The binder covers a largely helical face of a nucleotidyltransferase, together with a short loop. The surface is rich in acidic side chains, interspersed with tyrosines, leucines and a few basic residues. The binder is an antibody Fv, with heavy (HC) and light (LC) chains each numbered sequentially. Residues without a chain label belong to the target. All structures and binding effects described here are computed, not measured.

Target sequence: MTKQEAVLRQMSRAVVRLGDALAQEETEFMRDSAIQRFEFTLDLAWKAVKALLQGKGIACYSPKDCFREAYQQGWIDYDEYWLEMVDLRNLTVHTYKDELARKVYAELPQCLTHLQSLLKSLEHEIQKPPSAANA

Starting design: VH: QVQLQQPGAELVRPGASVKLSCKASGYTFDRAVINWFKQRPDQGLEWIGRINPNTEITHYNQKFKDKAILTVDRSSSTAYMQLSSLTSEDSAVYYCTRRPIGSPSDDKDIYWGQGTSVTVSS VL: DVVMTQTPLSLPVSLGDQASISCRSSQTLLSPVEADQLHWYLQKPGQSPKLLIYKASERKSGVPDRFSGSGSGTDFTLKISRVEAEDLGVYFCSQKFDYSYTFGGGTKLEIK

Co-folded model of the target and the binder:
Amino acid sequence: MTKQEAVLRQMSRAVVRLGDALAQEETEFMRDSAIQRFEFTLDLAWKAVKALLQGKGIACYSPKDCFREAYQQGWIDYDEYWLEMVDLRNLTVHTYKDELARKVYAELPQCLTHLQSLLKSLEHEIQKPPSAANA
Amino acid sequence: QVQLQQPGAELVRPGASVKLSCKASGYTFDRAVINWFKQRPDQGLEWIGRINPNTEITHYNQKFKDKAILTVDRSSSTAYMQLSSLTSEDSAVYYCTRRPIGSPSDDKDIYWGQGTSVTVSS
Amino acid sequence: DVVMTQTPLSLPVSLGDQASISCRSSQTLLSPVEADQLHWYLQKPGQSPKLLIYKASERKSGVPDRFSGSGSGTDFTLKISRVEAEDLGVYFCSQKFDYSYTFGGGTKLEIK
Repeated sequence: MTKQEAVLRQMSRAVVRLGDALAQEETEFMRDSAIQRFEFTLDLAWKAVKALLQGKGIACYSPKDCFREAYQQGWIDYDEYWLEMVDLRNLTVHTYKDELARKVYAELPQCLTHLQSLLKSLEHEIQKPPSAANA
Repeated sequence: QVQLQQPGAELVRPGASVKLSCKASGYTFDRAVINWFKQRPDQGLEWIGRINPNTEITHYNQKFKDKAILTVDRSSSTAYMQLSSLTSEDSAVYYCTRRPIGSPSDDKDIYWGQGTSVTVSS
Repeated sequence: DVVMTQTPLSLPVSLGDQASISCRSSQTLLSPVEADQLHWYLQKPGQSPKLLIYKASERKSGVPDRFSGSGSGTDFTLKISRVEAEDLGVYFCSQKFDYSYTFGGGTKLEIK
């Protein structure tokens, strides 16, 4: 198993677990759980992007930088929401306040959709045969 | 029908502040980003910044970081832009716009308000 | 920052003429997945801007086919094959690069 395959497996599991939490009835406990799973899943997502880029000889050094590079690789659409999810993740340190926790939780279904789409793109990318040069 | 209602004009004195409103209707306010633009006849259009109405996360053009503050009132579906320390260079038409959040999020679905003409004079 | 340079600043025409407006960016707008992130707007006096062309060449629904956009990279052109009175106003290009907007200075299309 390659390093890229291992990190994508971790991301895949995290995406499933986030989806499971969002499928449950919203309670204070489930909301806190979903927020924690989002934090972990987003961290894995940009690290997975970073790992695949390293395999192409491309470096990225921050979550936003890595998502910008993912766009350049065609792995995600031109969507500012990728950068906003990073800002949302940074807000989660303040979700001890119930009002903010509810606001963050309300974004998580859209975050899940984006993260599922990225996972599919990265899984497809890792399974591509090496490009043959055309003559 | 998407609507963004802006006051037609504001007359203000130099050094004062003004708070411009943009009242939205005809769509889910929390599911669209509000962008603000400045237009002077001799300087064209400039982007000021954007705000996500649900999270209140903002992004600003560096030129306007110390000039503009973007806020929302979700209960009234209204976006606000406060402009401070007004000078004659702030005399312009200010537009709010909305575009949906989500994939694909494309400017082809952008809706422009009618604009507020701000005049800064002594 | 991406700078958008638009020419000409004023374009006098007679009705029925062909018109051509140029927009040049200081950086390439190319994407491996999408067309360029360059858009064209028309603003009539007293009105807000209206989108005509997105992604360099795609007409927005309801825009007449006499409007066409072309170009890639740094050089973009809007053409109007037969100018009508309703086409008069100020045209400008815009781009969204790194999720920030910049605009060309505008071209006033007016009667000679």

The first step is HC Ser105→Arg, at a CDR-H3 position that only grazes Tyr78 and Asp79. The replacement is predicted to make the binder bind less well. The arginine finds no stable partner, so a nearby acid is apparently not enough to reward a positive charge. The starting sequence remains the working design.

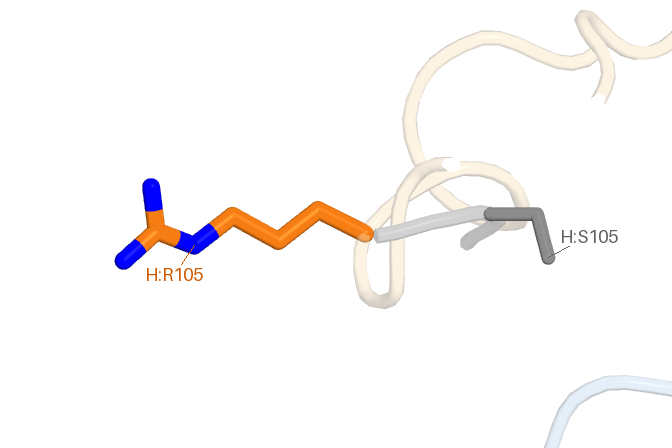
HC Ser105→Arg, with the old binder laid onto the new pose, the old side chain gray and the new one orange; target residues, blue in the close-ups, are too distant to appear here. The close-ups each come from a single predicted structure, whose polar contacts are dashed; a bond that most other predictions lack is treated as absent in the text.

LC Phe97→Leu alters a CDR-L3 residue that lies just within reach of Tyr78. With leucine in place, the binder is expected to bind far less well, and phenylalanine stays. No reliable pose emerges. So faint a contact hardly explains the loss, though the ring may support the loop's shape.

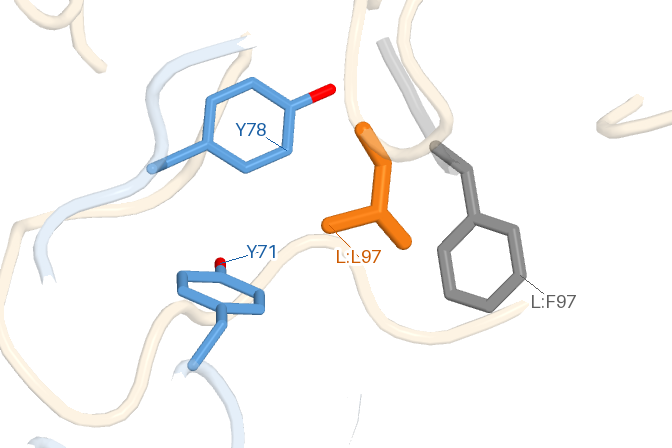
LC Phe97→Leu, with target Tyr71 and Tyr78.

HC Ile101→Ala shortens a CDR-H3 side chain that rests against Tyr81. If it is introduced, the prediction is impaired binding, so isoleucine is retained. Alanine makes no lasting contact, and the backbone hydrogen bond from LC Tyr99 to Tyr78 also disappears. A methyl group is probably too small to cover the target's ring.

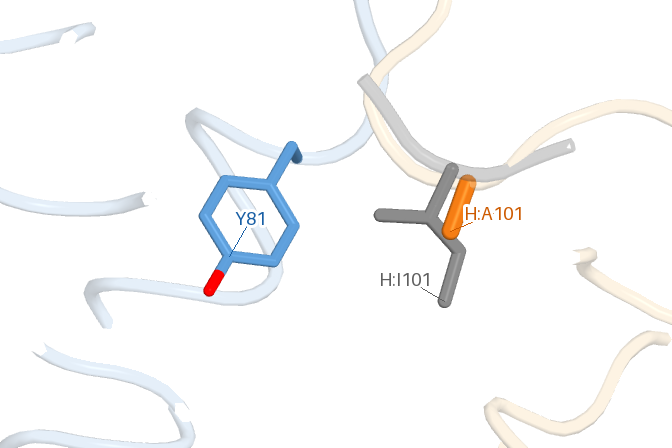
HC Ile101→Ala, with target Tyr81.

LC Tyr99→Gln replaces a CDR-L3 ring that lies against Tyr78, Asp79, Glu80 and Leu83, while its backbone hydrogen-bonds to Tyr78. The variant is predicted to be far looser than the working design and is set aside. Its placement on the target becomes uncertain, plausibly because a flexible amide cannot supply the ring's broad surface.

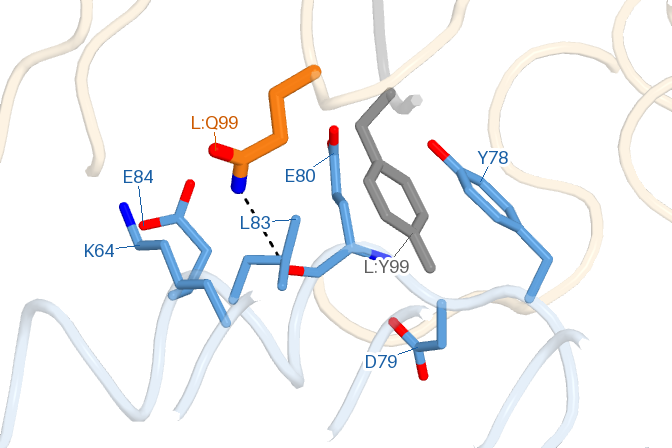
LC Tyr99→Gln, with target residues including Tyr78, Asp79, Glu80 and Leu83.

The next step is HC Arg31→His/Ile57→Leu. The arginine, in CDR-H1, forms a salt bridge with Glu107, and the isoleucine, in CDR-H2, contacts Asp87 and Leu91. Together the replacements weaken predicted binding, and neither is kept. Leucine preserves the old contacts and adds Leu88, whereas histidine loses hold of the target. The missing salt bridge is a likely cause, but the pair does not isolate it.

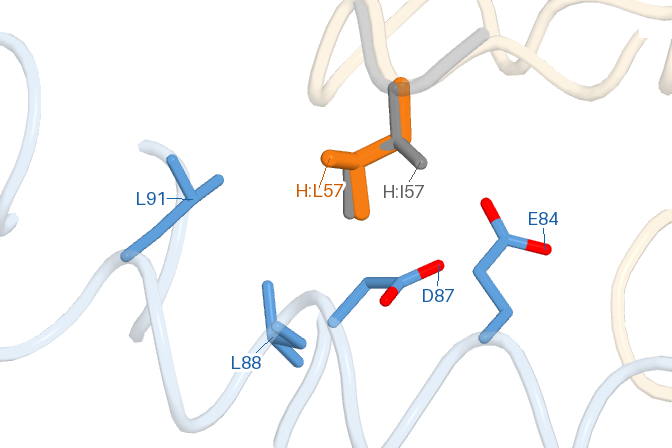
HC Ile57→Leu, with target Glu84, Asp87, Leu88 and Leu91.

HC Thr55→Val/Pro104→Ser changes a CDR-H2 threonine that touches Glu107 and a CDR-H3 proline with no persistent contact. With both in place, the binder is expected to bind better, and this becomes the working design. Valine meets Leu88 and Lys103 as well as Glu107, while serine stays free of the target. Nearby, HC Asn52 gains a hydrogen bond to Glu107, HC Asn54 settles against Lys103, and HC Ile57 reaches Glu84. Exchanging a hydroxyl for a methyl may suit the leucine and the lysine's hydrocarbon stem, although the credit belongs to the pair.

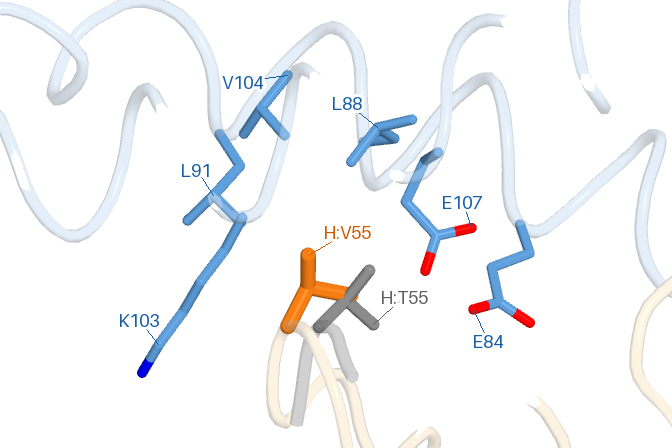
HC Thr55→Val, with target residues including Leu88, Lys103 and Glu107.

HC Val33→Ile/LC Asp98→Arg combines a CDR-H1 position that brushes Glu80 with a CDR-L3 position salt-bridged to Arg68. The computed verdict is severe impairment, and both are dropped. The complex has no dependable pose. Setting one arginine opposite another could explain this, but the bulkier isoleucine may also contribute.

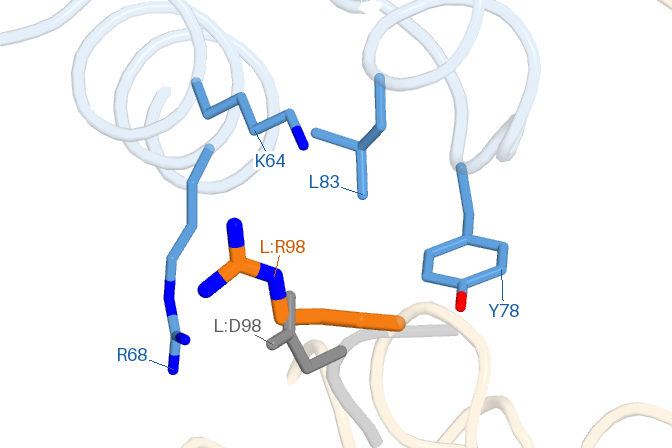
LC Asp98→Arg, with target Lys64, Arg68, Tyr78 and Leu83.

LC Tyr99→Asp returns to the ring that spans Tyr78, Asp79, Glu80 and Leu83. The variant is predicted to be looser than the working design, so tyrosine stays. Aspartate holds no steady contact, and LC Lys96 loses its backbone hydrogen bond to Tyr78. Neighboring acids may repel the new charge, but neutral glutamine also fares poorly, making loss of the ring the likelier common cause.

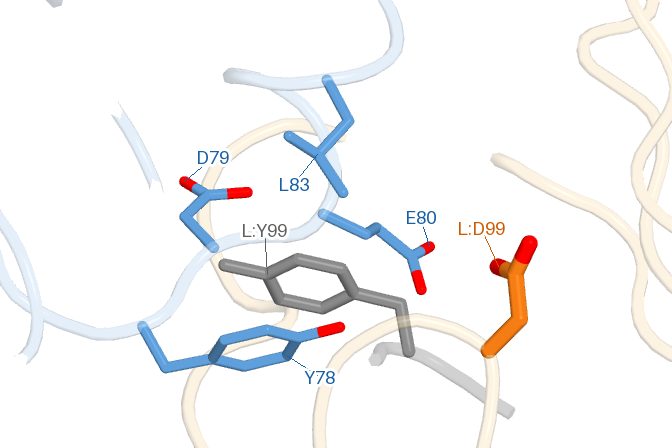
LC Tyr99→Asp, with target Tyr78, Asp79, Glu80 and Leu83.

LC Lys96→Gly removes a CDR-L3 side chain from a residue that leans on Tyr78 and hydrogen-bonds to it through the backbone. This makes modelled binding much weaker and is not carried forward. Glycine scarcely reaches Tyr78. Although HC Arg50 gains a salt bridge to Glu84, HC Ile57 parts from Glu84 and Leu88, and HC Ser105 from Tyr78. Lost packing and a more flexible loop may together unsettle the interface.

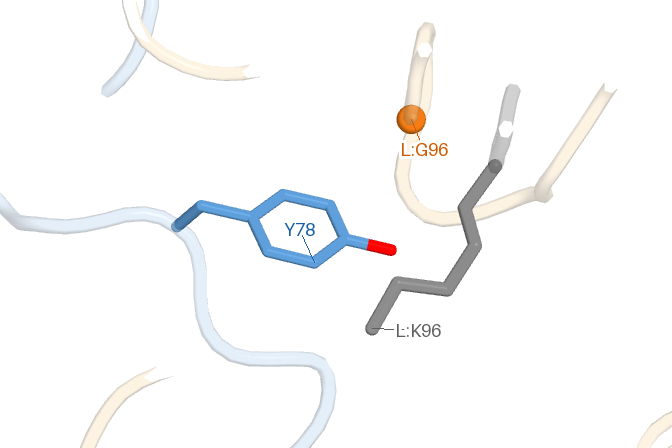
LC Lys96→Gly, with target Tyr78.

HC Val55→Arg changes the residue now nestled against Leu88, Lys103 and Glu107. With arginine there, the binder is expected to bind far less well, and valine remains. No convincing pose is found. A site that accommodates compact threonine and valine probably cannot take a long cation beside Lys103.

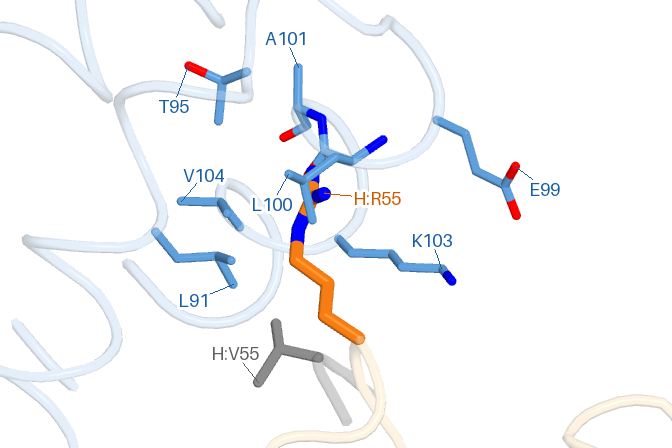
HC Val55→Arg, with the variant laid onto the earlier design's pose, near target residues including Leu91, Lys103 and Val104.

HC Lys108→Asn concerns a CDR-H3 residue with no regular target contact. Its introduction brings a predicted improvement, and it joins the working design. Asparagine does not engage the target either, and Tyr78 loses both its contact with HC Ser105 and its hydrogen bond to the LC Tyr99 backbone. The contacts do not explain the gain.

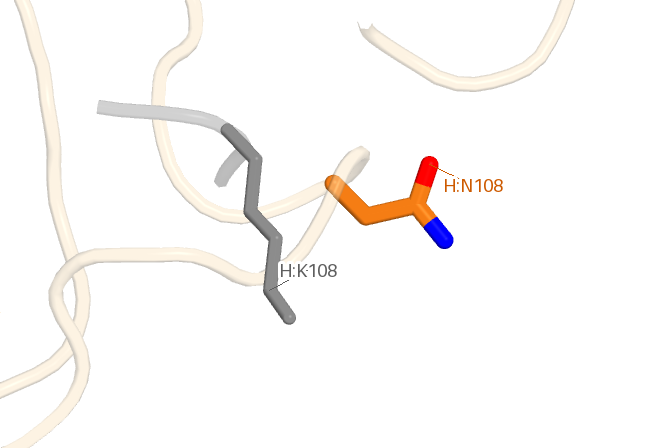
HC Lys108→Asn, with the old binder laid onto the new pose and no target residue close enough to draw.

In HC Asn54→Tyr/Ser104→Tyr, the CDR-H2 asparagine lies against Lys103 and hydrogen-bonds to its backbone and to Glu107, while the serine skims Tyr78. The variant is predicted to be far looser and is set aside. HC Tyr54 still engages Lys103, but HC Tyr104 finds no partner, and Glu107 loses its hydrogen bonds to both HC positions 52 and 54. New salt bridges to Glu80 and Glu84 evidently do not compensate. Disruption of the asparagine network is a plausible cause, though neither replacement is tested alone.

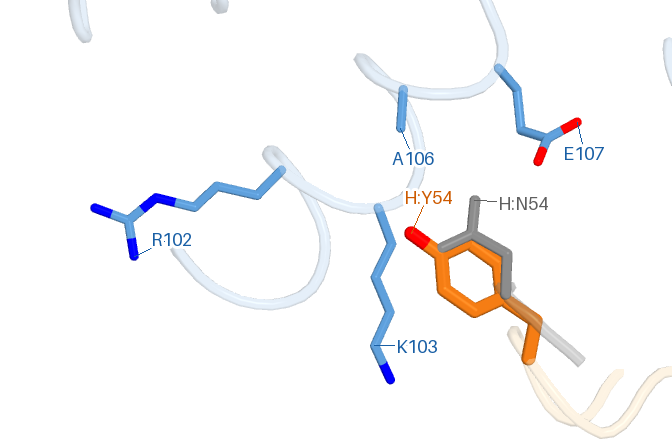
HC Asn54→Tyr, with target Arg102, Lys103, Ala106 and Glu107.

LC Gln37→Ile alters a CDR-L1 residue that abuts Tyr78. It strengthens predicted binding and enters the working design. Isoleucine keeps that contact, LC Leu30 now reaches Tyr71 and Gln72, and HC Arg50 gains a salt bridge to Glu84, although some heavy-chain packing is lost. A branched hydrocarbon probably suits the tyrosine ring better than an amide and may help seat the loop.

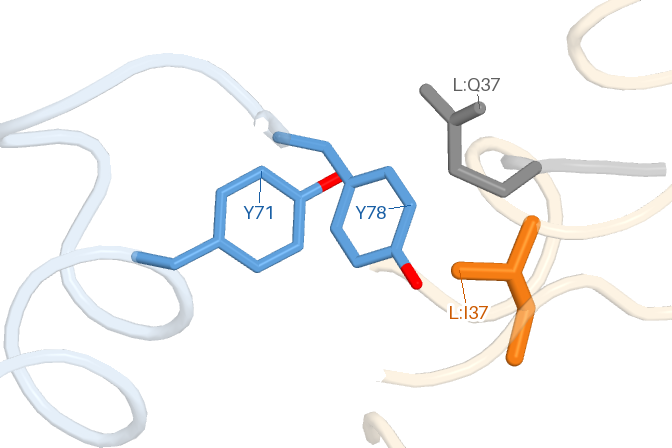
LC Gln37→Ile, with target Tyr71 and Tyr78.

HC Arg31→Tyr/Gly102→Lys replaces the salt-bridge partner of Glu107 and a CDR-H3 glycine at the fringe of Asp79, Gln110 and His114. With these in place, the binder is expected to bind less well, so neither is retained. Lysine lies against Gln110, tyrosine makes no stable contact, and LC Tyr99 parts from Glu84. Both variants lacking HC Arg31 lose ground, which suggests that its charge matters, though each carries another replacement.

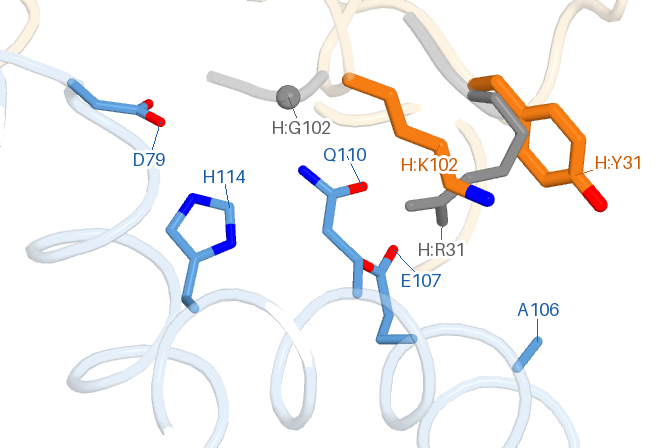
HC Arg31→Tyr/Gly102→Lys, with target residues including Asp79, Glu107, Gln110 and His114.

HC Ile57→Pro changes the residue covering Asp87 and Leu91. The computed result is a large impairment, and isoleucine stays. Proline only grazes Asp87. Despite some new contacts elsewhere, HC Arg50 loses its salt bridge to Glu80 and HC Asn52 loses Glu84. Proline's short reach and constrained backbone probably disturb CDR-H2 as a whole.

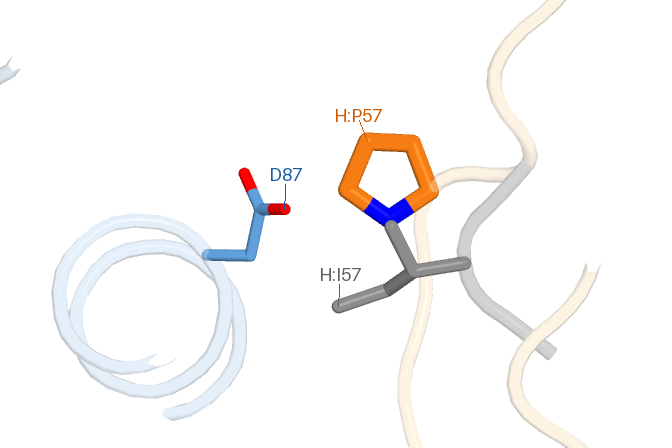
HC Ile57→Pro, with the old binder laid onto the new pose, beside target Asp87.

LC Leu30→Phe/Ser31→Asn changes neighbors in CDR-L1, where leucine contacts Tyr71, Gln72 and Tyr78 and serine lightly touches Gln72. The variant is predicted to be looser than the working design and is dropped. Asparagine gains a hydrogen bond to the Gln72 backbone, but phenylalanine makes only glancing contact with Arg68 and Gln72, and HC Val55 leaves Leu88. Lost packing against the tyrosines may outweigh the new bond, though the effects cannot be separated.

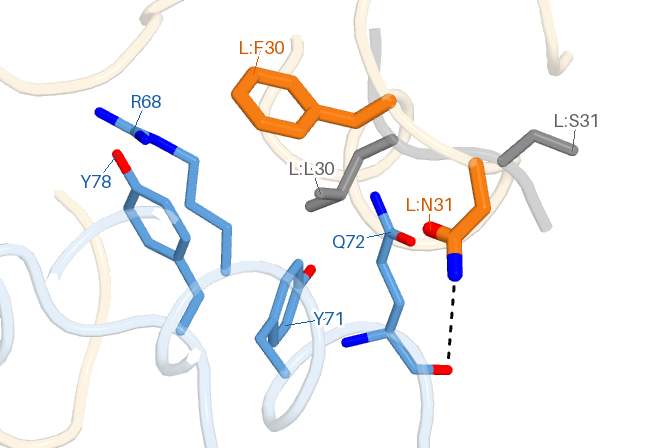
LC Leu30→Phe/Ser31→Asn, with target Arg68, Tyr71, Gln72 and Tyr78.

The best design overall carries HC Thr55→Val/Pro104→Ser/Lys108→Asn and LC Gln37→Ile. It is predicted to bind far better than the start, with a confidently modelled interface.

Final design: VH: QVQLQQPGAELVRPGASVKLSCKASGYTFDRAVINWFKQRPDQGLEWIGRINPNVEITHYNQKFKDKAILTVDRSSSTAYMQLSSLTSEDSAVYYCTRRPIGSSSDDNDIYWGQGTSVTVSS VL: DVVMTQTPLSLPVSLGDQASISCRSSQTLLSPVEADILHWYLQKPGQSPKLLIYKASERKSGVPDRFSGSGSGTDFTLKISRVEAEDLGVYFCSQKFDYSYTFGGGTKLEIK

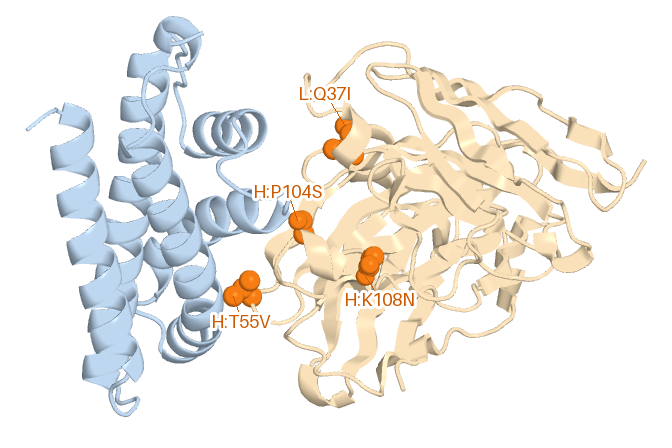
The whole final complex, with the target pale blue, the binder pale orange and the side chains that differ from the start as orange spheres.

The predictions favor a binder that matches this surface patch by patch. The target's tyrosines are best met by aliphatic side chains: LC Leu30 and LC Ile37 around Tyr71 and Tyr78, and HC Ile101 against Tyr81. Its leucines suit the compact, branched HC Val55 and HC Ile57. In CDR-L3, the predictions favor keeping the ring of LC Tyr99, which finally lies across Glu80, Leu83 and Glu84 and hydrogen-bonds to Asp87, along with its neighbors LC Phe97 and LC Lys96.

Charges in the favored design have specific partners. HC Arg31 pairs with Glu107, HC Arg50 with Glu80 and Glu84, LC Lys96 with Glu80, HC Glu56 with Lys103, and LC Asp98 with Arg68. The small amides of HC Asn52 and HC Asn54 supply hydrogen bonds around Glu107. The predictions disfavor trimming side chains that cover the target's rings, putting proline at HC position 57, and adding positive charge near the target's basic residues or where no acid engages it.